Engineer: A tyrosine on a strand, between a proline and an aspartate, is the landmark of this site. The target is a TNase-like domain-containing protein from Azospirillum sp. TSO5.

Its sequence is MPRRCGPQGCATAVSGYPRIIDGDTLEVAGTRVRLHGVDTPEPRQPCVREGIPYDCGRIASAALKRKIGGREVSCRSADGTRDRRGRLVAVCGVVGEDGSLNAWLISQGLAVAYRRFSNDYDALEEEGKAAGIGIWATEFMPPEDWRRLRRQGQR

The starting binder is NNLPESNASKEELKELIEKFEEFMEKMAEIDPEAYEEYKKNKKKIEKFMEKYSEFAWGAVDQLQYQLEEAGDDEEEKKEVSEHLRRFLKLALQ

Structure prediction before any mutation:
């Protein structure tokens, strides 16, 4: 079902120079955008590599920022709706480049496939797992589980 | 080690080195042995951080965060010390 929208209506596509909020969340042309079908580690969420915890959420957001390189992105809604937080849930890409940032995050081992919402990235994720890329070379809690644990423990 | 190499800018690397130095100054009283190891091997550790800057950024961020969360809790400070020692050991291989 459509979510409530402001006086400007619900945009289903936006383009602009993004502000990176975290590894799977951008702001584009004043619109908060959530990358569809992928889930990056949360800010401060640790991954453990070589027995050393490190902030893999920061790594994901930094990598996304470098990938975009100050260039314009274009985002299109996956299903024409907003999520519970009012974000546009979208597939985004760098203007003038083939491929999506969504797929790219998976290919780099910076995100897990969010299968509850999409099967589009399953094969790409399996390739990254087999190759031990990014987070697949670490011990980590799935970001959805980390979010659940943090909310319960902090409350 | 099998860490991916990375290319931080020189400015980002300078910031990373400064962040780690600030953290290490706080660790001087908590883990004097690790602090001395750092001072003794500072150039080697900085070469490691330059070569593996993405990993090092993440690790230093976690060390700082964990130390802030520890406050005065001695058991949590010991965990930070253990993680620091693992980081230094890896950097000096």
């Amino acid at each position: 079902m459509p979510r409530r929208c402001g006086p400007q209506g619900c945009a289903t596509a936006v383009s602009g120079y993004p502000r990176i909020i975290d590894g799977d969340t951008l702001e584009v042309a004043g619109t908060r955008v959530r990358l569809h079908g992928v889930d990056t580690p949360e800010p401060r969420q640790p991954c453990v590599r070589e027995g050393i915890p490190y902030d893999c959420g920061r790594i994901a957001s930094a990598a996304l920022k470098r990938k975009i390189g100050g260039r314009e992105v274009s985002c299109r809604s996956a299903d024409g709706t907003r999520d519970r937080r009012g974000r546009l849930v979208a597939v985004c890409g760098v203007v003038g480049e083939d491929g999506s940032l969504n797929a790219w995050l998976i290919s780099q081992g910076l995100a897990v496939a969010y299968r509850r919402f999409s099967n589009d990235y399953d094969a790409l994720e399996e390739e990254g797992k087999a190759a031990g890329i990014g987070i697949w070379a670490t011990e980590f809690m799935p970001p959805e589980d980390w979010r659940r644990l943090r909310r319960q423990g902090q409350r | 080690n099998n860490l991916p190499e990375s290319n931080a800018s020189k400015e980002e690397l300078k910031e990373l080195i400064e962040k780690f130095e600030e953290f290490m100054e706080k660790m001087a009283e908590i883990d004097p042995e690790a602090y001395e190891e750092y001072k003794k091997n500072k150039k080697k550790i900085e070469k490691f951080m330059e070569k593996y800057s993405e990993f090092a950024w993440g690790a230093v961020d976690q060390l700082q965060y964990q130390l802030e969360e520890a406050g005065d809790d001695e058991e949590e400070k010991k965990e930070v010390s253990e993680h620091l020692r693992r980081f230094l050991k890896l950097a000096l291989q």

How do they meet?

Analyst: The structures and binding effects here are all computed, not measured. The binder's third helix lies across the target's Pro53, Tyr54 and Asp55, reaching Arg44 and a target helix bearing Arg58 and Arg66. Its fourth helix covers the target's Gly51 and Ile52, and its N-terminal loop meets Arg49.

Engineer: Does Y65K weaken or strengthen binding?

Analyst: It weakens predicted binding sharply. The binder's Tyr65, in the third helix, rests against the target's Arg44. Lysine gives up that contact and puts a positive charge near the target's Arg150, so lost packing and repulsion probably both contribute.

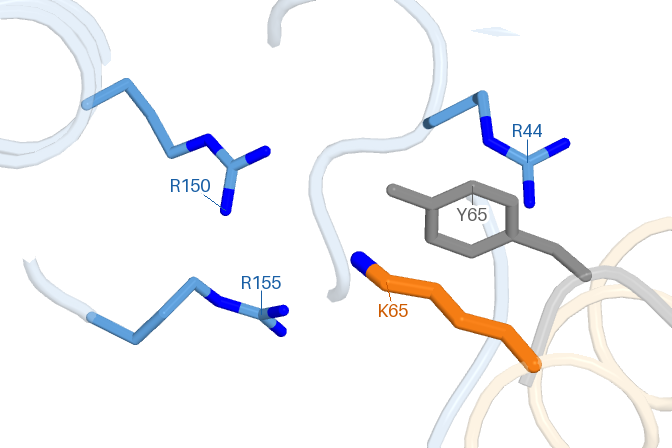
Y65K beside the target's Arg44, Arg150 and Arg155, with the old side chain gray, the new one orange and target residues blue. Dashes in these pictures mark polar contacts in a single prediction; some don't hold up in repeat predictions, and the text doesn't count them.

Engineer: Does N2A+F55Y+F87L make a better or a worse binder?

Analyst: A far worse one, by prediction. In the parent sequence, Asn2 makes a backbone hydrogen bond to the target's Arg49, Phe55 lies against its Ile52 and Tyr54, and Phe87 grazes its Ile52. The mutant has no reliable modelled placement, so no single replacement can be blamed.

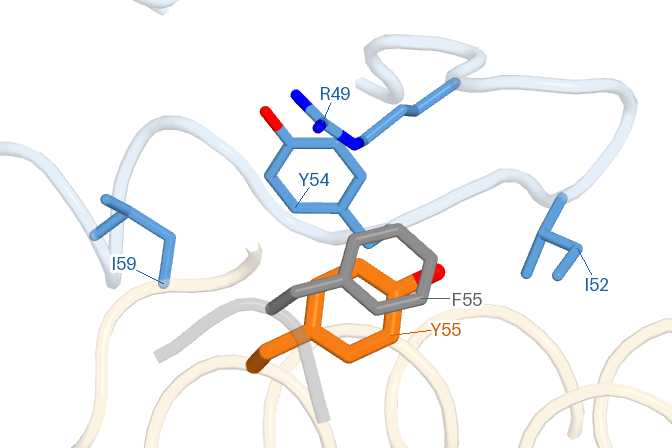
F55Y with the target's Arg49, Ile52, Tyr54 and Ile59.

Engineer: Would skipping E54L+Q62Y+R86L mean missing a better binder?

Analyst: Yes, it is predicted to bind better and becomes the parent sequence. The binder's Leu54 trades a salt bridge to the target's Arg66 for packing against Ala63 and Arg66. Its Tyr62 covers the target's Pro46, Pro53, Tyr54 and Asp55, as glutamine does, but lacks the hydrogen bond to Arg44. Its Leu86 stays against the target's Gly51 and Ile52, without arginine's hydrogen bond. More nonpolar contact may outweigh the lost polar bonds, though the credit belongs to the set.

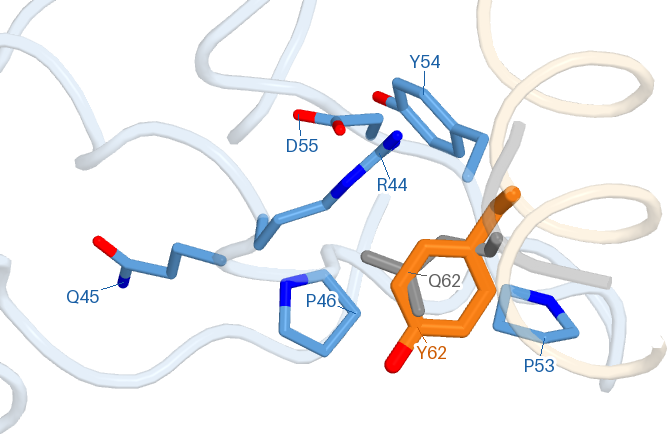
Q62Y with the target's Arg44, Gln45, Pro46, Pro53, Tyr54 and Asp55.

Engineer: Would the Y62L mutant outcompete the parent sequence?

Analyst: No, it is expected to lose badly. Leucine still touches the target's Pro46, Pro53 and Tyr54 but no longer reaches Asp55. Aromatic rings sit well against prolines, and tyrosine's broad face probably covers this patch better than a short, branched chain.

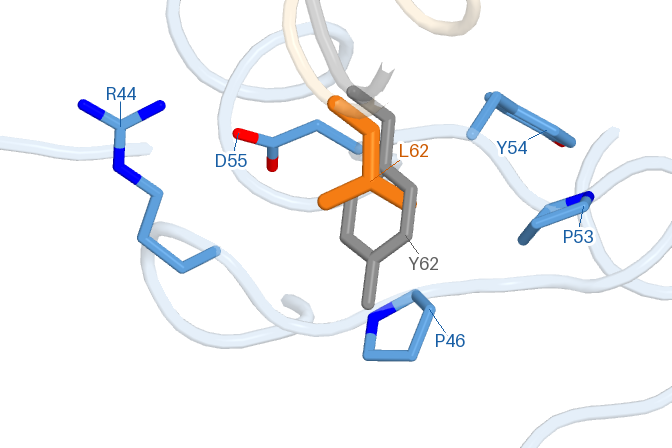
Y62L with the target's Arg44, Pro46, Pro53, Tyr54 and Asp55.

Engineer: Does L54D strengthen or weaken binding?

Analyst: Neither; the prediction holds steady, and leucine stays. Aspartate gives up packing against the target's Ala63 and Arg66, but touches Ile59 and forms a salt bridge with Arg66. Charge pairing and nonpolar contact seem roughly interchangeable here.

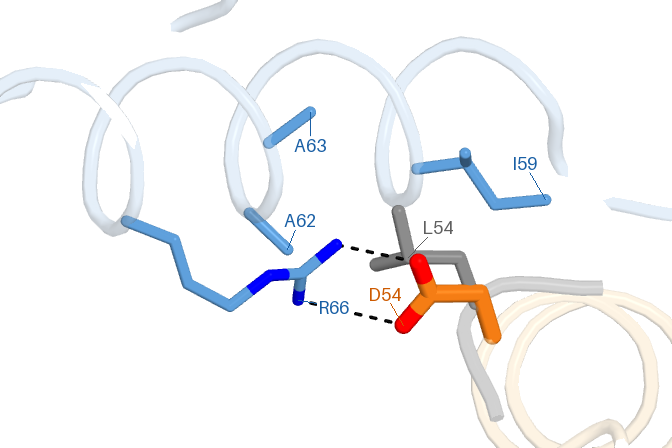
L54D with the target's Ile59, Ala62, Ala63 and Arg66.

Engineer: Is the binder better or worse with E12D+L54F+F55L?

Analyst: Much worse, as modelled. In the binder's first helix, the shorter Asp12 loses glutamate's salt bridge to the target's Arg66. The binder's Phe54 contacts the target's Ala62 and Arg66 instead of Ala63 and Arg66. Its Leu55 keeps the target's Tyr54 but lets go of Arg49 and Ile52. Their separate costs are unknown.

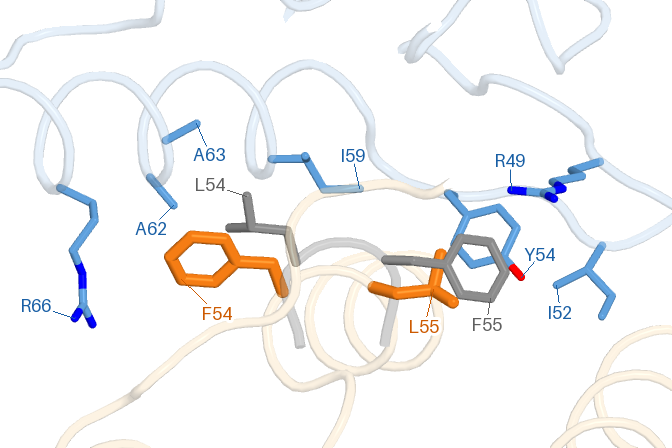
L54F+F55L with the target's Arg49, Ile52, Tyr54, Ile59, Ala62, Ala63 and Arg66.

Engineer: If I drop L54D+Y62E+Q66E, do I miss a better binder?

Analyst: No, predicted binding falls steeply, and no dependable bound arrangement emerges. L54D alone is tolerated, and the binder's Gln66 only brushes the target's Pro53. I suspect Y62E, which removes the ring and may bring a negative charge near the target's Asp55, but this mutant doesn't isolate it.

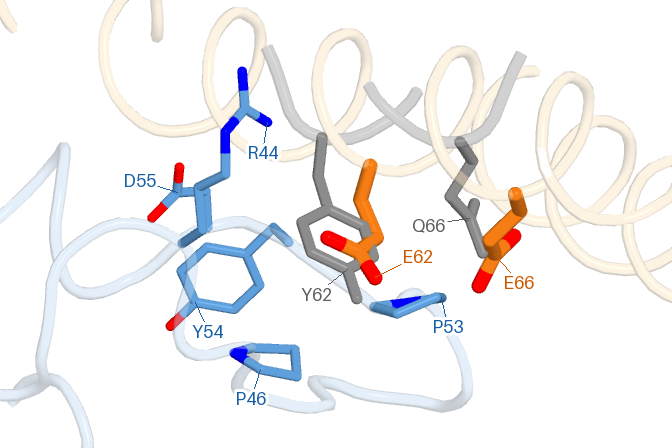
Y62E+Q66E with the target's Arg44, Pro46, Pro53, Tyr54 and Asp55.

Engineer: Would W57L beat the parent sequence for the target?

Analyst: Yes, it is predicted to, so it becomes the new parent sequence. The binder's Trp57 touches the target's Arg58 in the starting design, but has no lasting target contact once E54L+Q62Y+R86L is in place. Leucine restores that packing, perhaps because a smaller side chain settles more easily along the arginine's hydrocarbon stem.

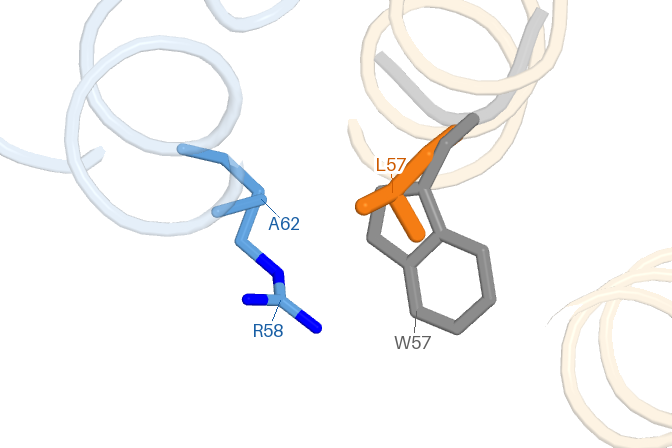
W57L with the target's Arg58 and Ala62.

Engineer: Does Q66E alone weaken or strengthen binding?

Analyst: Neither, by prediction, so glutamine stays. Both side chains just skim the target's Pro53, and this edge position seems indifferent to the added charge. That points further toward Y62E as the trouble in L54D+Y62E+Q66E.

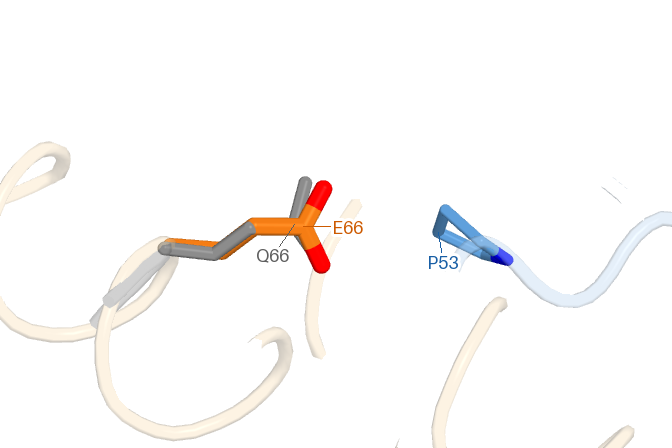
Q66E with the target's Pro53.

Engineer: Does L3F give a better or a worse binder?

Analyst: A worse one, computationally. Phenylalanine lies against the target's Arg49 just as leucine does, but the binder's Asn2 loses a hydrogen bond to that arginine and its Phe55 loses contact with it. The larger ring may displace its neighbours.

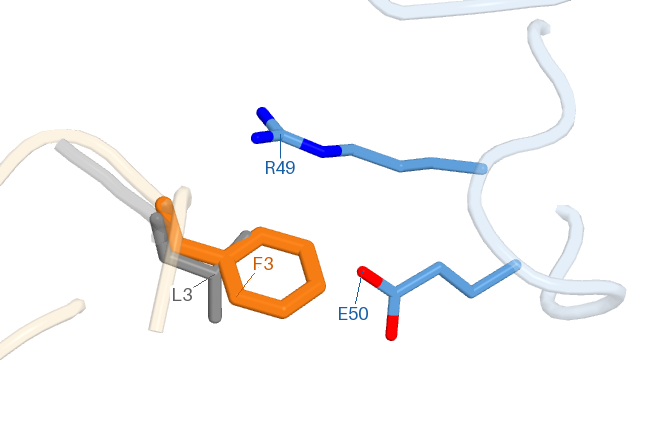
L3F with the target's Arg49 and Glu50.

Engineer: Would leaving out L86V cost me a better binder?

Analyst: No, binding is expected to decline. From the binder's fourth helix, Leu86 spans the target's Gly51 and Ile52, whereas valine reaches only Ile52. Valine is shorter and less suited to helices, and either could matter.

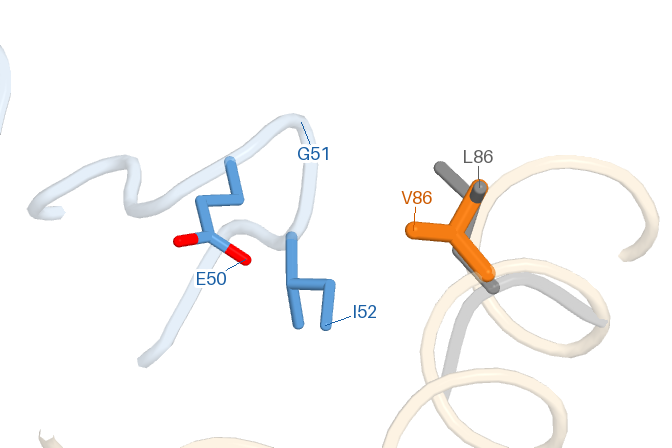
L86V with the target's Glu50, Gly51 and Ile52.

Engineer: Would the D61L mutant outcompete the parent sequence?

Analyst: Yes, in the predictions, and it takes over as the parent sequence. The binder's Asp61 forms a salt bridge with the target's Arg58 but also sits near the target's negative Asp55. Leucine removes both charge interactions and still packs against Arg58, although the binder's Leu57 loses that contact. Relief from repulsion plausibly outweighs the salt bridge.

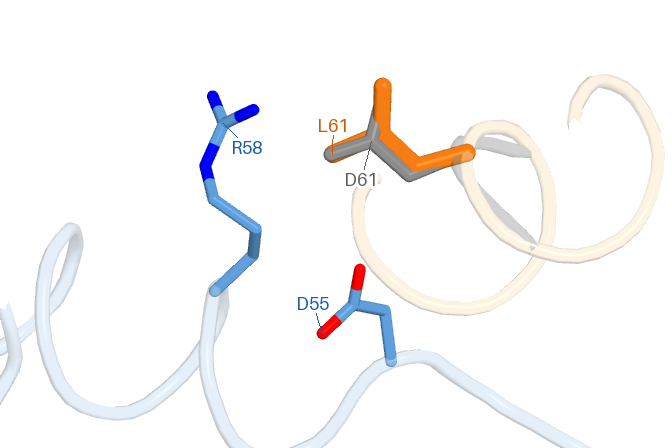
D61L with the target's Asp55 and Arg58.

Engineer: Does L54Y strengthen or weaken binding?

Analyst: It weakens modelled binding. The binder's Leu54 now nestles against the target's Ala62, Ala63 and Arg66, while tyrosine touches Ile59 and Ala63 instead. Arg66 also loses hydrogen bonds from the binder's Ser6 and Ser53 and packing from its Glu12, gaining only a backbone bond from Asn7. Since leucine and aspartate both suit this position, bulk is the likely problem.

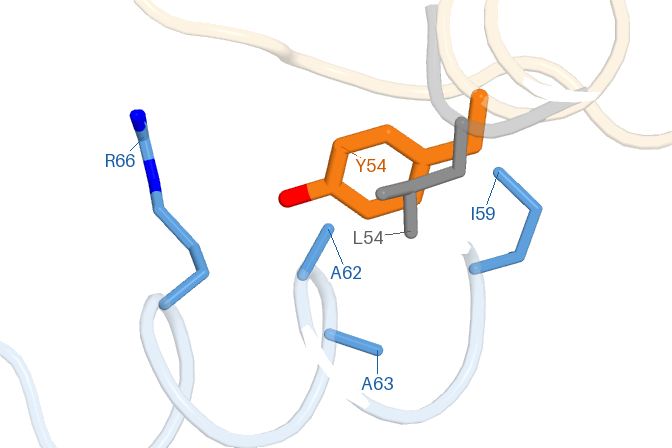
L54Y with the target's Ile59, Ala62, Ala63 and Arg66.

Engineer: Is the A8L mutant a better or a worse binder?

Analyst: Worse, by prediction. At this binder loop position, alanine and leucine alike hardly touch the target's Arg66, so direct contact doesn't explain it. The binder's Ser6, Glu12 and Ser53 lose the same interactions as with L54Y, which suggests a disturbance around that arginine.

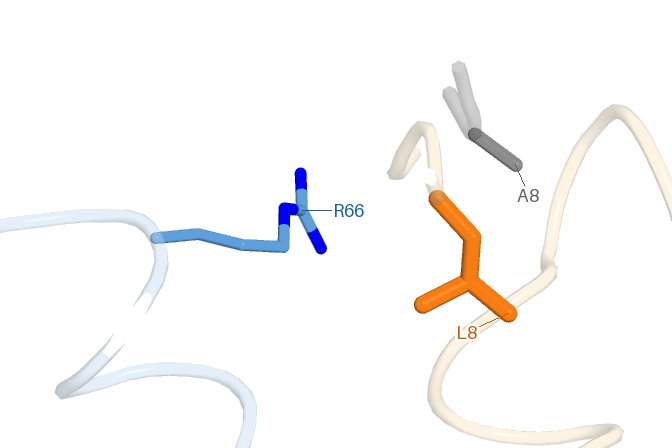
A8L with the target's Arg66.

Engineer: Would passing over F55E mean missing a better binder?

Analyst: No, it is predicted to bind about the same, so phenylalanine stays. The ring contacts the target's Arg49, Ile52 and Tyr54. Glutamate loses Ile52 but forms a salt bridge with Arg49 and a hydrogen bond to Tyr54, which may compensate. The binder's N-terminal loop also leaves Arg49 for the target's Gln108, Leu110 and Gly134, so the tie may reflect more than a local exchange.

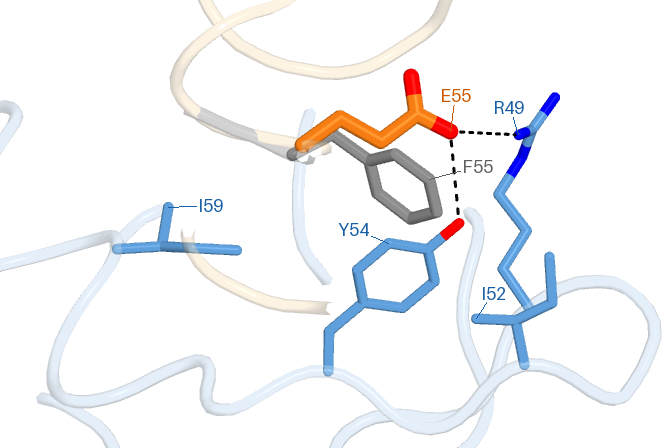
F55E with the target's Arg49, Ile52, Tyr54 and Ile59.

Engineer: Which design comes out best overall?

Analyst: The one carrying E54L+W57L+D61L+Q62Y+R86L. Its modelled interface is confident, and it is predicted to bind far better than the starting design.

Its sequence is NNLPESNASKEELKELIEKFEEFMEKMAEIDPEAYEEYKKNKKKIEKFMEKYSLFALGAVLYLQYQLEEAGDDEEEKKEVSEHLRLFLKLALQ

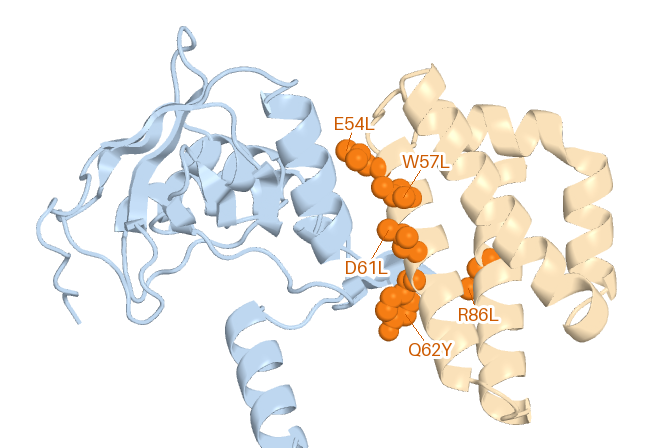
The final complex, with the target pale blue, the binder pale orange and side chains that differ from the start as orange spheres.

Engineer: What does this target want from a binder?

Analyst: The predictions favor a largely nonpolar third helix, anchored by a backbone hydrogen bond from the binder's Gly58 to the target's Asp55. They favor tyrosine at binder position 62, over the target's two prolines, Tyr54 and Asp55, and at position 65, against Arg44. Leucine suits binder positions 57 and 61 near the target's Arg58, and position 86 across Gly51 and Ile52.

There is some freedom: binder position 54 takes leucine or aspartate beside the target's Arg66, position 55 takes phenylalanine or glutamate beside Arg49, and position 66 takes glutamine or glutamate.

The predictions argue against lysine at binder position 65, negative charge near the target's Asp55, and trimming binder position 62 to leucine or 86 to valine. They also discourage extra bulk at binder positions 3, 8 and 54, where it appears to upset the contacts around the target's Arg49 and Arg66.